Designing a minibinder against a mycobacterial chagasin domain

How does a small protein hold a surface made mostly of loops, where polar and greasy groups lie side by side? Histidines, a serine, a threonine and exposed backbone offer hydrogen bonds, but water competes for each of them. A proline, valines and an isoleucine offer nonpolar contact, but only to side chains that fit. This is the problem posed by a site on the proteinase inhibitor I42 chagasin domain-containing protein of Mycobacterium asiaticum.

The target sequence is: MKARLLTSMAALLLLAGCTGGNEAATKSVDVPIDDVLNQSAISRDVTLAVGETLKVSLGANHSTPYRWTPDPKIADTAVLKQTGHEYIHADTDRVGAPGTEVWMFSSLRPGKTTIVASYGSIVGDAAPTCVFTANVTVQ

The 65-residue binder starts as: MDSFEKPIEEFKRIAKGFDVKVYPDDDKRVLVVGRKGNIVMYMSMEKDKDGNVRTSFSSFTLPPR

Here is the predicted structure of the unmutated complex.
Amino acid sequence: MKARLLTSMAALLLLAGCTGGNEAATKSVDVPIDDVLNQSAISRDVTLAVGETLKVSLGANHSTPYRWTPDPKIADTAVLKQTGHEYIHADTDRVGAPGTEVWMFSSLRPGKTTIVASYGSIVGDAAPTCVFTANVTVQ
Amino acid sequence: MDSFEKPIEEFKRIAKGFDVKVYPDDDKRVLVVGRKGNIVMYMSMEKDKDGNVRTSFSSFTLPPR
Repeated sequence: MKARLLTSMAALLLLAGCTGGNEAATKSVDVPIDDVLNQSAISRDVTLAVGETLKVSLGANHSTPYRWTPDPKIADTAVLKQTGHEYIHADTDRVGAPGTEVWMFSSLRPGKTTIVASYGSIVGDAAPTCVFTANVTVQ
Repeated sequence: MDSFEKPIEEFKRIAKGFDVKVYPDDDKRVLVVGRKGNIVMYMSMEKDKDGNVRTSFSSFTLPPR
């Protein structure tokens, strides 16, 4: 009669997790530096529920004159909004080790949008060496 | 008092004829970049926990215009 008892146990687990569930649910997209350096285009598909957070972590190296765009382009800012950006240095004693560029996004409304970031030299007007695209569906 | 000043001055001497720019990352890390035409030289500087400045040098060529 009742798979609902299993649902109730899952709800109790959600309540235990929901005391910690004031932590926004976060989905992550991670691209290692080796992929950034060896590919000219990288694409990821991600689906979020309204109110979820997306964390995008892209390999980078601030010990080089190469950078990701500081503010990735969001095609539809009614659907998705950037809420943070930081660079995380490598936790190592090696000089010049690569780190991670991190952006945070909040999903606002159902819809589809993209996030686009470009990796390239901060010297000159050369084209980017890598373009990252996240195809985001909020539902 | 800025412990990065001497290494930056030395970089500028080595990179004679280059257009040199300094990019602070934080209070412990600085990137110095020199450009001449399509040639880029750069020096990454990082303070260790003892306050000593450690450096790395590299170069690359920009893609054709």

Nothing here has been tested at the bench, so every structure and every change in binding is a model's prediction.

The binder faces the target with four strands and a trailing loop. Each round makes one or more swaps in the current lead, the best design so far, and is judged against it.

What happens when L31Q puts an amide on the binder's second strand? Predicted binding is far weaker. Leu31 lies against the target's Ser63, Thr64 and Pro65, whereas with glutamine the model cannot place the binder reliably. Serine and threonine may look like partners for an amide, but this spot appears to need a nonpolar side chain.

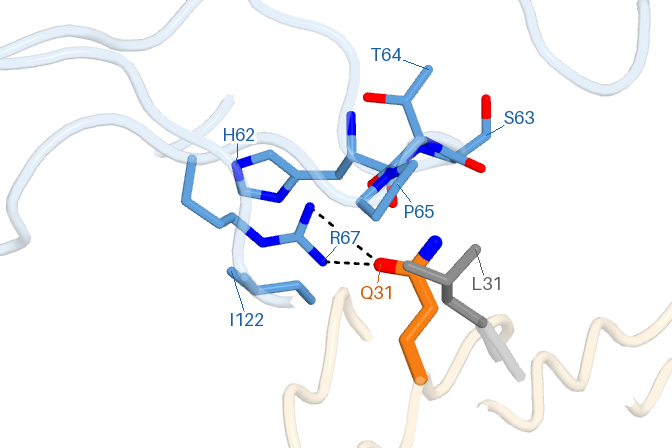
L31Q near the target's Ser63, Thr64 and Pro65, with the old side chain in gray, the new one in orange and target residues in blue. Each close-up shows one of several predicted models, with close polar atoms joined by dashes; the text goes by what most predictions agree on, which may be fewer bonds.

How does the binder fare with Y42F and F60A together? The pair is predicted to be severely damaging. Tyr42, on the third strand, rests on the target's Thr64 and Pro65, and Phe60, on the fourth, meets Pro65 and Tyr66. After the swaps no dependable binding arrangement remains. Losing a whole ring at position 60 is a plausible cause, since aromatic faces pack well on proline, but the missing tyrosine hydroxyl could also matter.

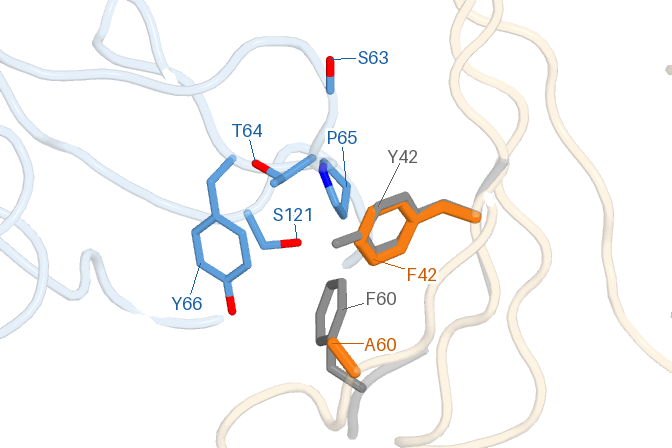
Y42F and F60A with the target's Thr64, Pro65 and Tyr66.

What does R29F do on the second strand? It is predicted to be tolerated, with no clear gain. Arg29 leans on the target's His89, and phenylalanine keeps that contact while also reaching His62 and Ser63. Touching more residues need not improve a design, and the lead keeps its arginine.

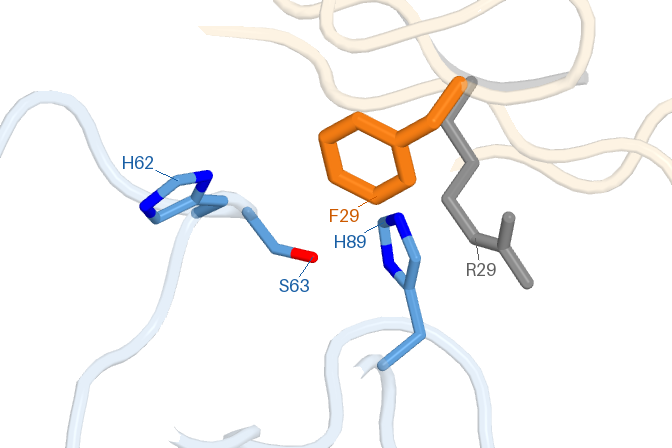
R29F with the target's His62, Ser63 and His89.

How does L31S compare with the current lead? Predicted binding is much weaker. Serine is too short to fill leucine's place against the target's Ser63 to Pro65, and again no trustworthy complex emerges. A long and a short polar residue have now both fared badly, which suggests that leucine's nonpolar bulk is what counts.

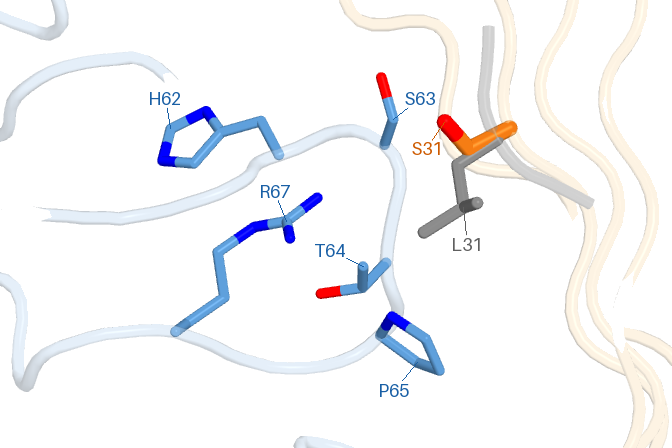
L31S, laid onto the earlier design's pose, near the target's Ser63, Thr64 and Pro65.

What follows from E46Q and R65Q, each of which removes a charge? Predicted binding is stronger, and both swaps enter the current lead. On the third strand, Glu46 only grazes the target's Arg94, Val95 and Gly96, while Gln46 forms a hydrogen bond to the backbone of Thr92. An amide can donate to a backbone carbonyl, as a charged carboxylate cannot. At the binder's tail, position 65 goes from no lasting contact to brushing the target's Asp125.

Nearby, the binder's Arg54 lets go of the target's Asp93 and Val95, which its Asp48 and Ser56 respectively take up, and its Asp25 gains contact with the target's His89. The new hydrogen bond is an appealing explanation, but neither swap is tested alone.

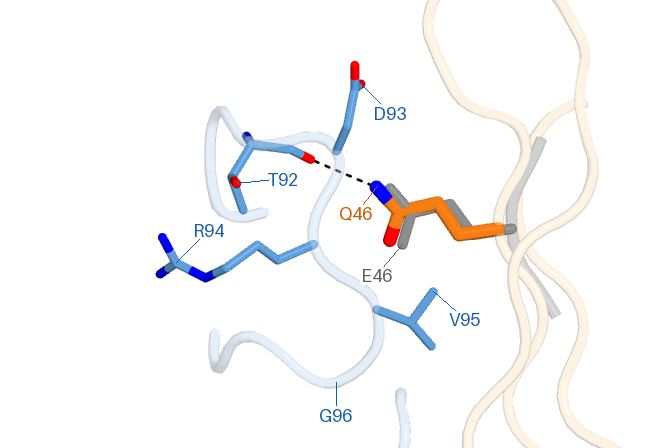
E46Q with the target's loop from Thr92 to Gly96.

Where do D25A and R29N take the design? Together they are predicted to be damaging. Asp25, on the first strand, hydrogen-bonds to the target's His62 and touches His89, to which Arg29 now also hydrogen-bonds. Ala25 keeps His62 through packing and a backbone bond, but Asn29 hardly reaches Ser63 or His89. The binder's Asp26 and Asp27 pick up bonds to the histidines, yet its Val33 leaves Pro65 and its Gln46 loses Thr92. Shortening both side chains seems to shift the wider interface.

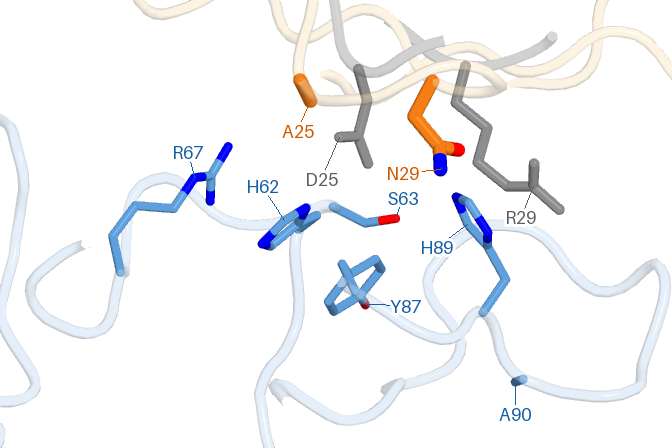
D25A and R29N with the target's His62, Ser63 and His89.

What is the effect of T55V with L62I? Predicted binding weakens. Position 55, on the fourth strand, only skims the target's Val95 with either side chain. In the trailing loop, Leu62 sits against the target's Val123, and isoleucine nearly loses that contact. Branching closer to the backbone may cost it the necessary reach, although an effect of Val55 cannot be excluded.

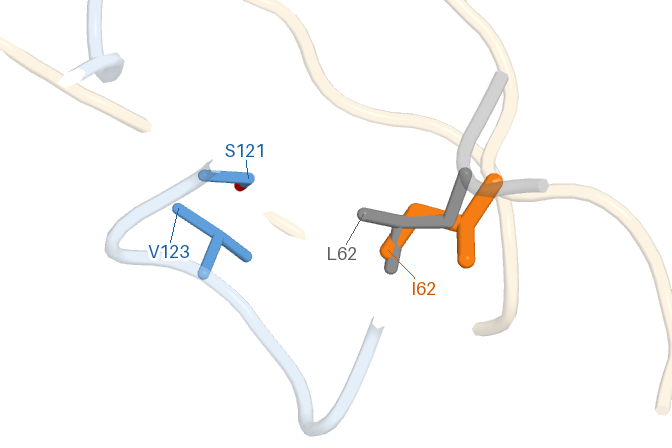
L62I with the target's Ser121 and Val123.

And R35L with L62W? This combination is predicted to be damaging. The binder's Arg35, on the second strand, and Leu62 both pack against the target's Val123. Leu35 makes only glancing contact with Val123 and Gly124, and Trp62 settles on Ala126 instead. The binder's Val33 gains contact with Val123, apparently without making up the loss. Arginine's long carbon stem can be a useful packing surface, so a greasier residue is no automatic improvement.

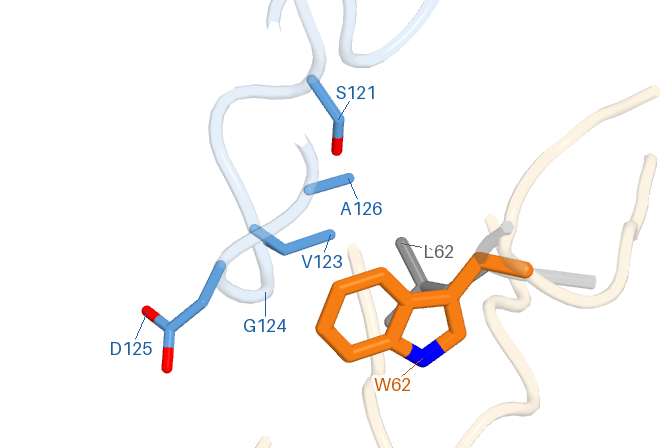
L62W with the target's Val123, Gly124 and Ala126.

What comes of R29H? The swap is predicted to be advantageous and joins the current lead. Arg29 both touches and hydrogen-bonds to the target's His89, whereas His29 shows only the packing in this model, so the contacts do not explain the gain. A compact polar ring may suit this neighbor better than a flexible arginine or the purely nonpolar ring of phenylalanine.

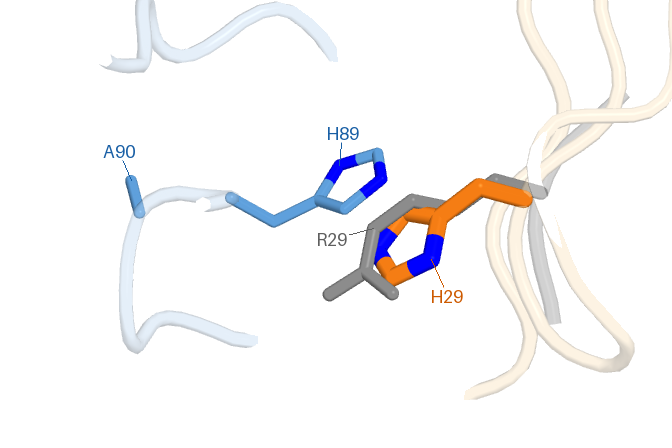
R29H with the target's His89 and Ala90.

How do Q46M and F60P fare? Predicted binding is far weaker. Methionine gives up glutamine's bond to the target's Thr92 backbone and lies against Asp93. Pro60 keeps no steady hold on the target, where phenylalanine covered Pro65 and Tyr66. Proline also lacks a backbone NH and can disrupt a strand, so the fold may suffer along with the interface. Either swap could be responsible.

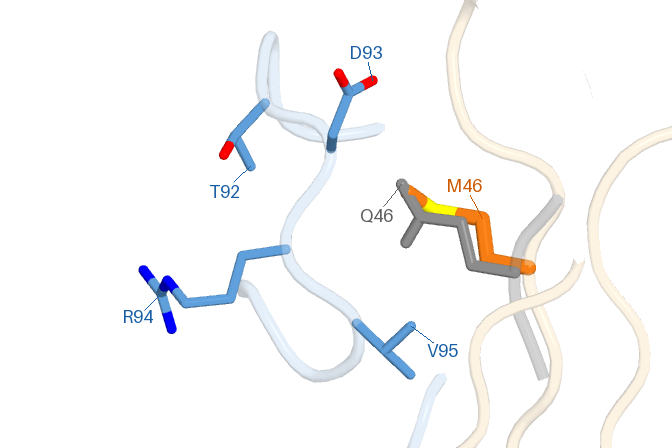
Q46M with the target's Thr92, Asp93 and Val95.

What about L31I combined with Q46F? The prediction is that they are strongly damaging. Ile31 retains the target's Thr64 and Pro65 but loses Ser63. Phe46 cannot bond to the Thr92 backbone and scarcely meets Asp93 or Val95. A hydrogen bond to the target's His89 also passes from the binder's Asp25 to Asp26. Leucine's exact shape may matter, but the change at position 46 prevents a firm conclusion.

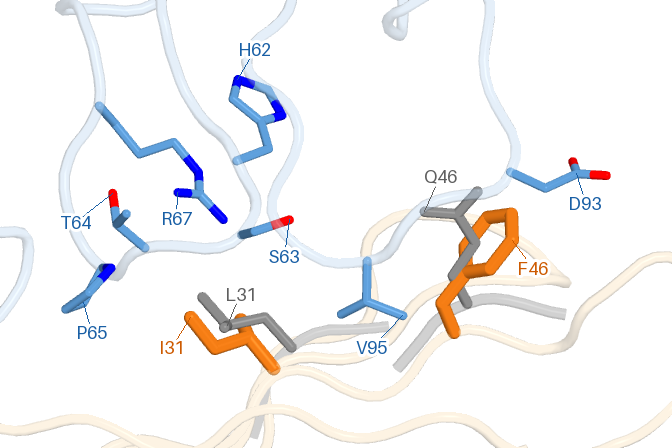
L31I and Q46F with the target's Ser63 to Pro65, Asp93 and Val95.

What do D25E and S44A bring? Predicted binding is about the same, and neither is kept. Asp25 bonds to both His62 and His89 of the target, while the longer glutamate holds His62, leaves His89 and forms a salt bridge with Arg67. On the third strand, Ala44 loses serine's hydrogen bond to the target's Ser63 but still packs there. The binder's His29 gains a bond to His89, and its Lys49 pairs with the target's Asp93. Exposed salt bridges compete with water, which may be why these bring no net gain.

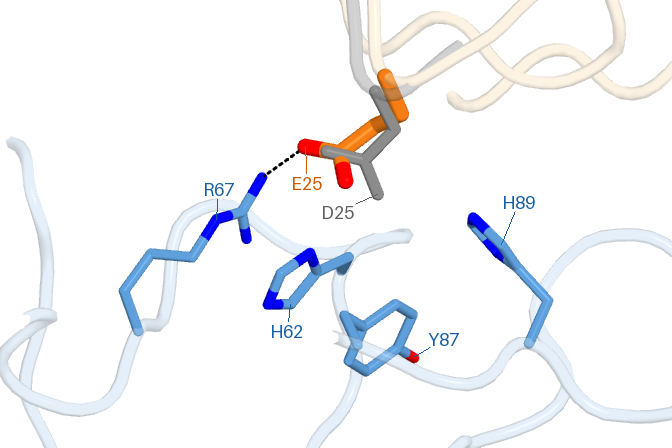
D25E with the target's His62, Arg67 and His89.

Where does D25S with Q46R leave the binder? Its predicted binding is much weaker. Ser25 preserves hydrogen bonds to both target histidines but no longer packs against them. Arg46 keeps the Thr92 backbone bond and adds contact with Asp93 and Val95, while the binder's Phe60 slips off the target's Tyr66. These changes do not readily account for so large a drop. The pair makes the binder more positive near the target's Arg67 and Arg94, so repulsion is one possibility.

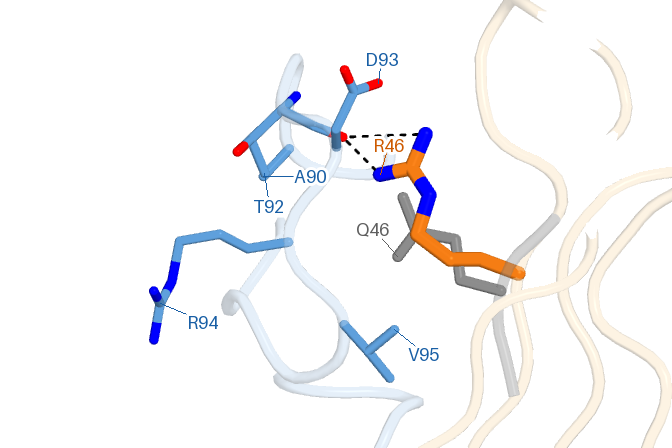
Q46R with the target's Thr92, Asp93, Arg94 and Val95.

What happens with S44A and S58G? They are predicted to be advantageous, and the current lead takes both. Ala44 again stays against the target's Ser63 without the hydrogen bond, and position 58, on the fourth strand, has no lasting target contact before or after. The binder's Gln46 gains packing on the target's Val95. Smaller side chains may let the sheet settle more comfortably, but S44A brought no gain alongside D25E, and neither swap can claim the credit alone.

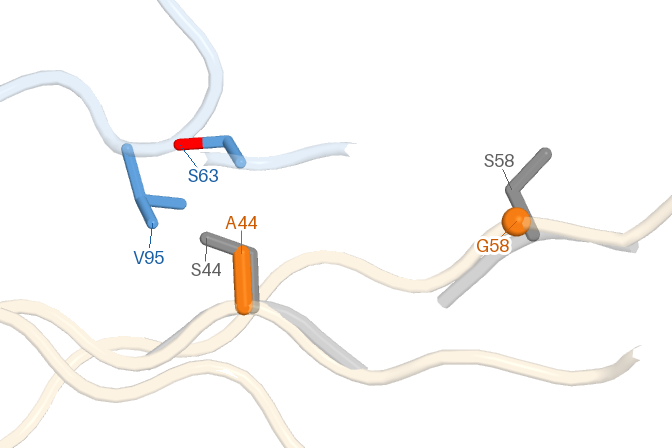
S44A and S58G with the target's Ser63 and Val95.

What does D25E do by itself? It is predicted to be tolerated, without displacing the lead. Glutamate keeps the bond and packing with the target's His62 but gives up His89, and this time no salt bridge to Arg67 appears. An acid here evidently need not span both histidines.

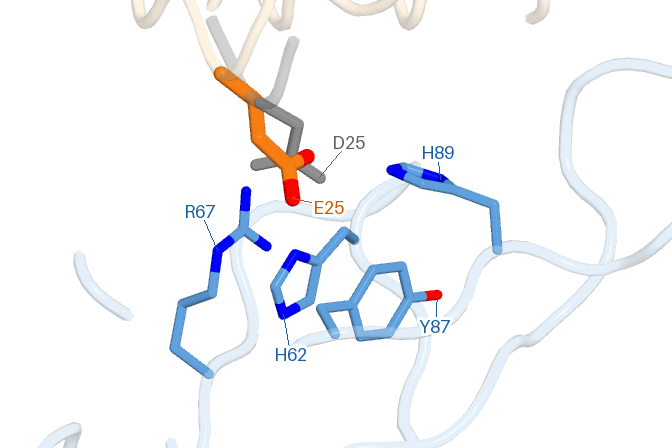
D25E with the target's His62, Arg67, Tyr87 and His89.

And D25E alongside M41L? Predicted binding is essentially unchanged, so the lead stands. Glu25 again holds only the target's His62, and position 41, on the third strand, makes no steady target contact as methionine or leucine. The binder's Leu31 picks up the target's Pro65 and its Phe60 picks up Ser121, to no clear benefit.

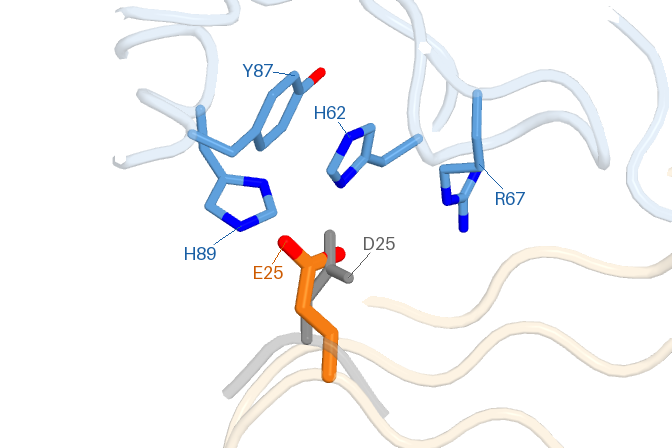
D25E shown with the target's His62, Arg67, Tyr87 and His89.

The best design overall therefore carries R29H, S44A, E46Q, S58G and R65Q. Its predicted binding is far stronger than that of the starting design, and its interface is modelled with confidence.

Its sequence is: MDSFEKPIEEFKRIAKGFDVKVYPDDDKHVLVVGRKGNIVMYMAMQKDKDGNVRTSFGSFTLPPQ

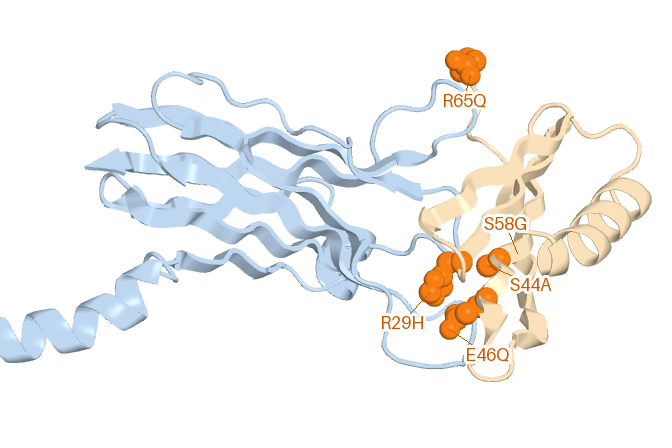
The final complex, with the target in pale blue, the binder in pale orange and side chains that differ from the start as orange spheres.

So what does this target want? The predictions favor a nonpolar and aromatic cover over its Ser63 to Tyr66, supplied by the binder's Leu31, Val33, Tyr42 and Phe60, with a small Ala44 alongside. Leucine at 31 has the most direct support. The target's Ile122, Val123 and Ala126 form another packing surface, met by the binder's Tyr23, Arg35, Val40, Leu62 and Pro63.

Around these patches, the predictions favor aspartate or glutamate at binder position 25 for the target's His62, histidine at 29 for His89, and a neutral glutamine at 46 for the Thr92 backbone and Val95. They argue against polar residues at 31. With less certainty, because those swaps came in pairs, they also discourage removing the ring at 60, reshaping Leu62, shortening Asp25 or Arg35, and placing a greasy or positively charged side chain at 46.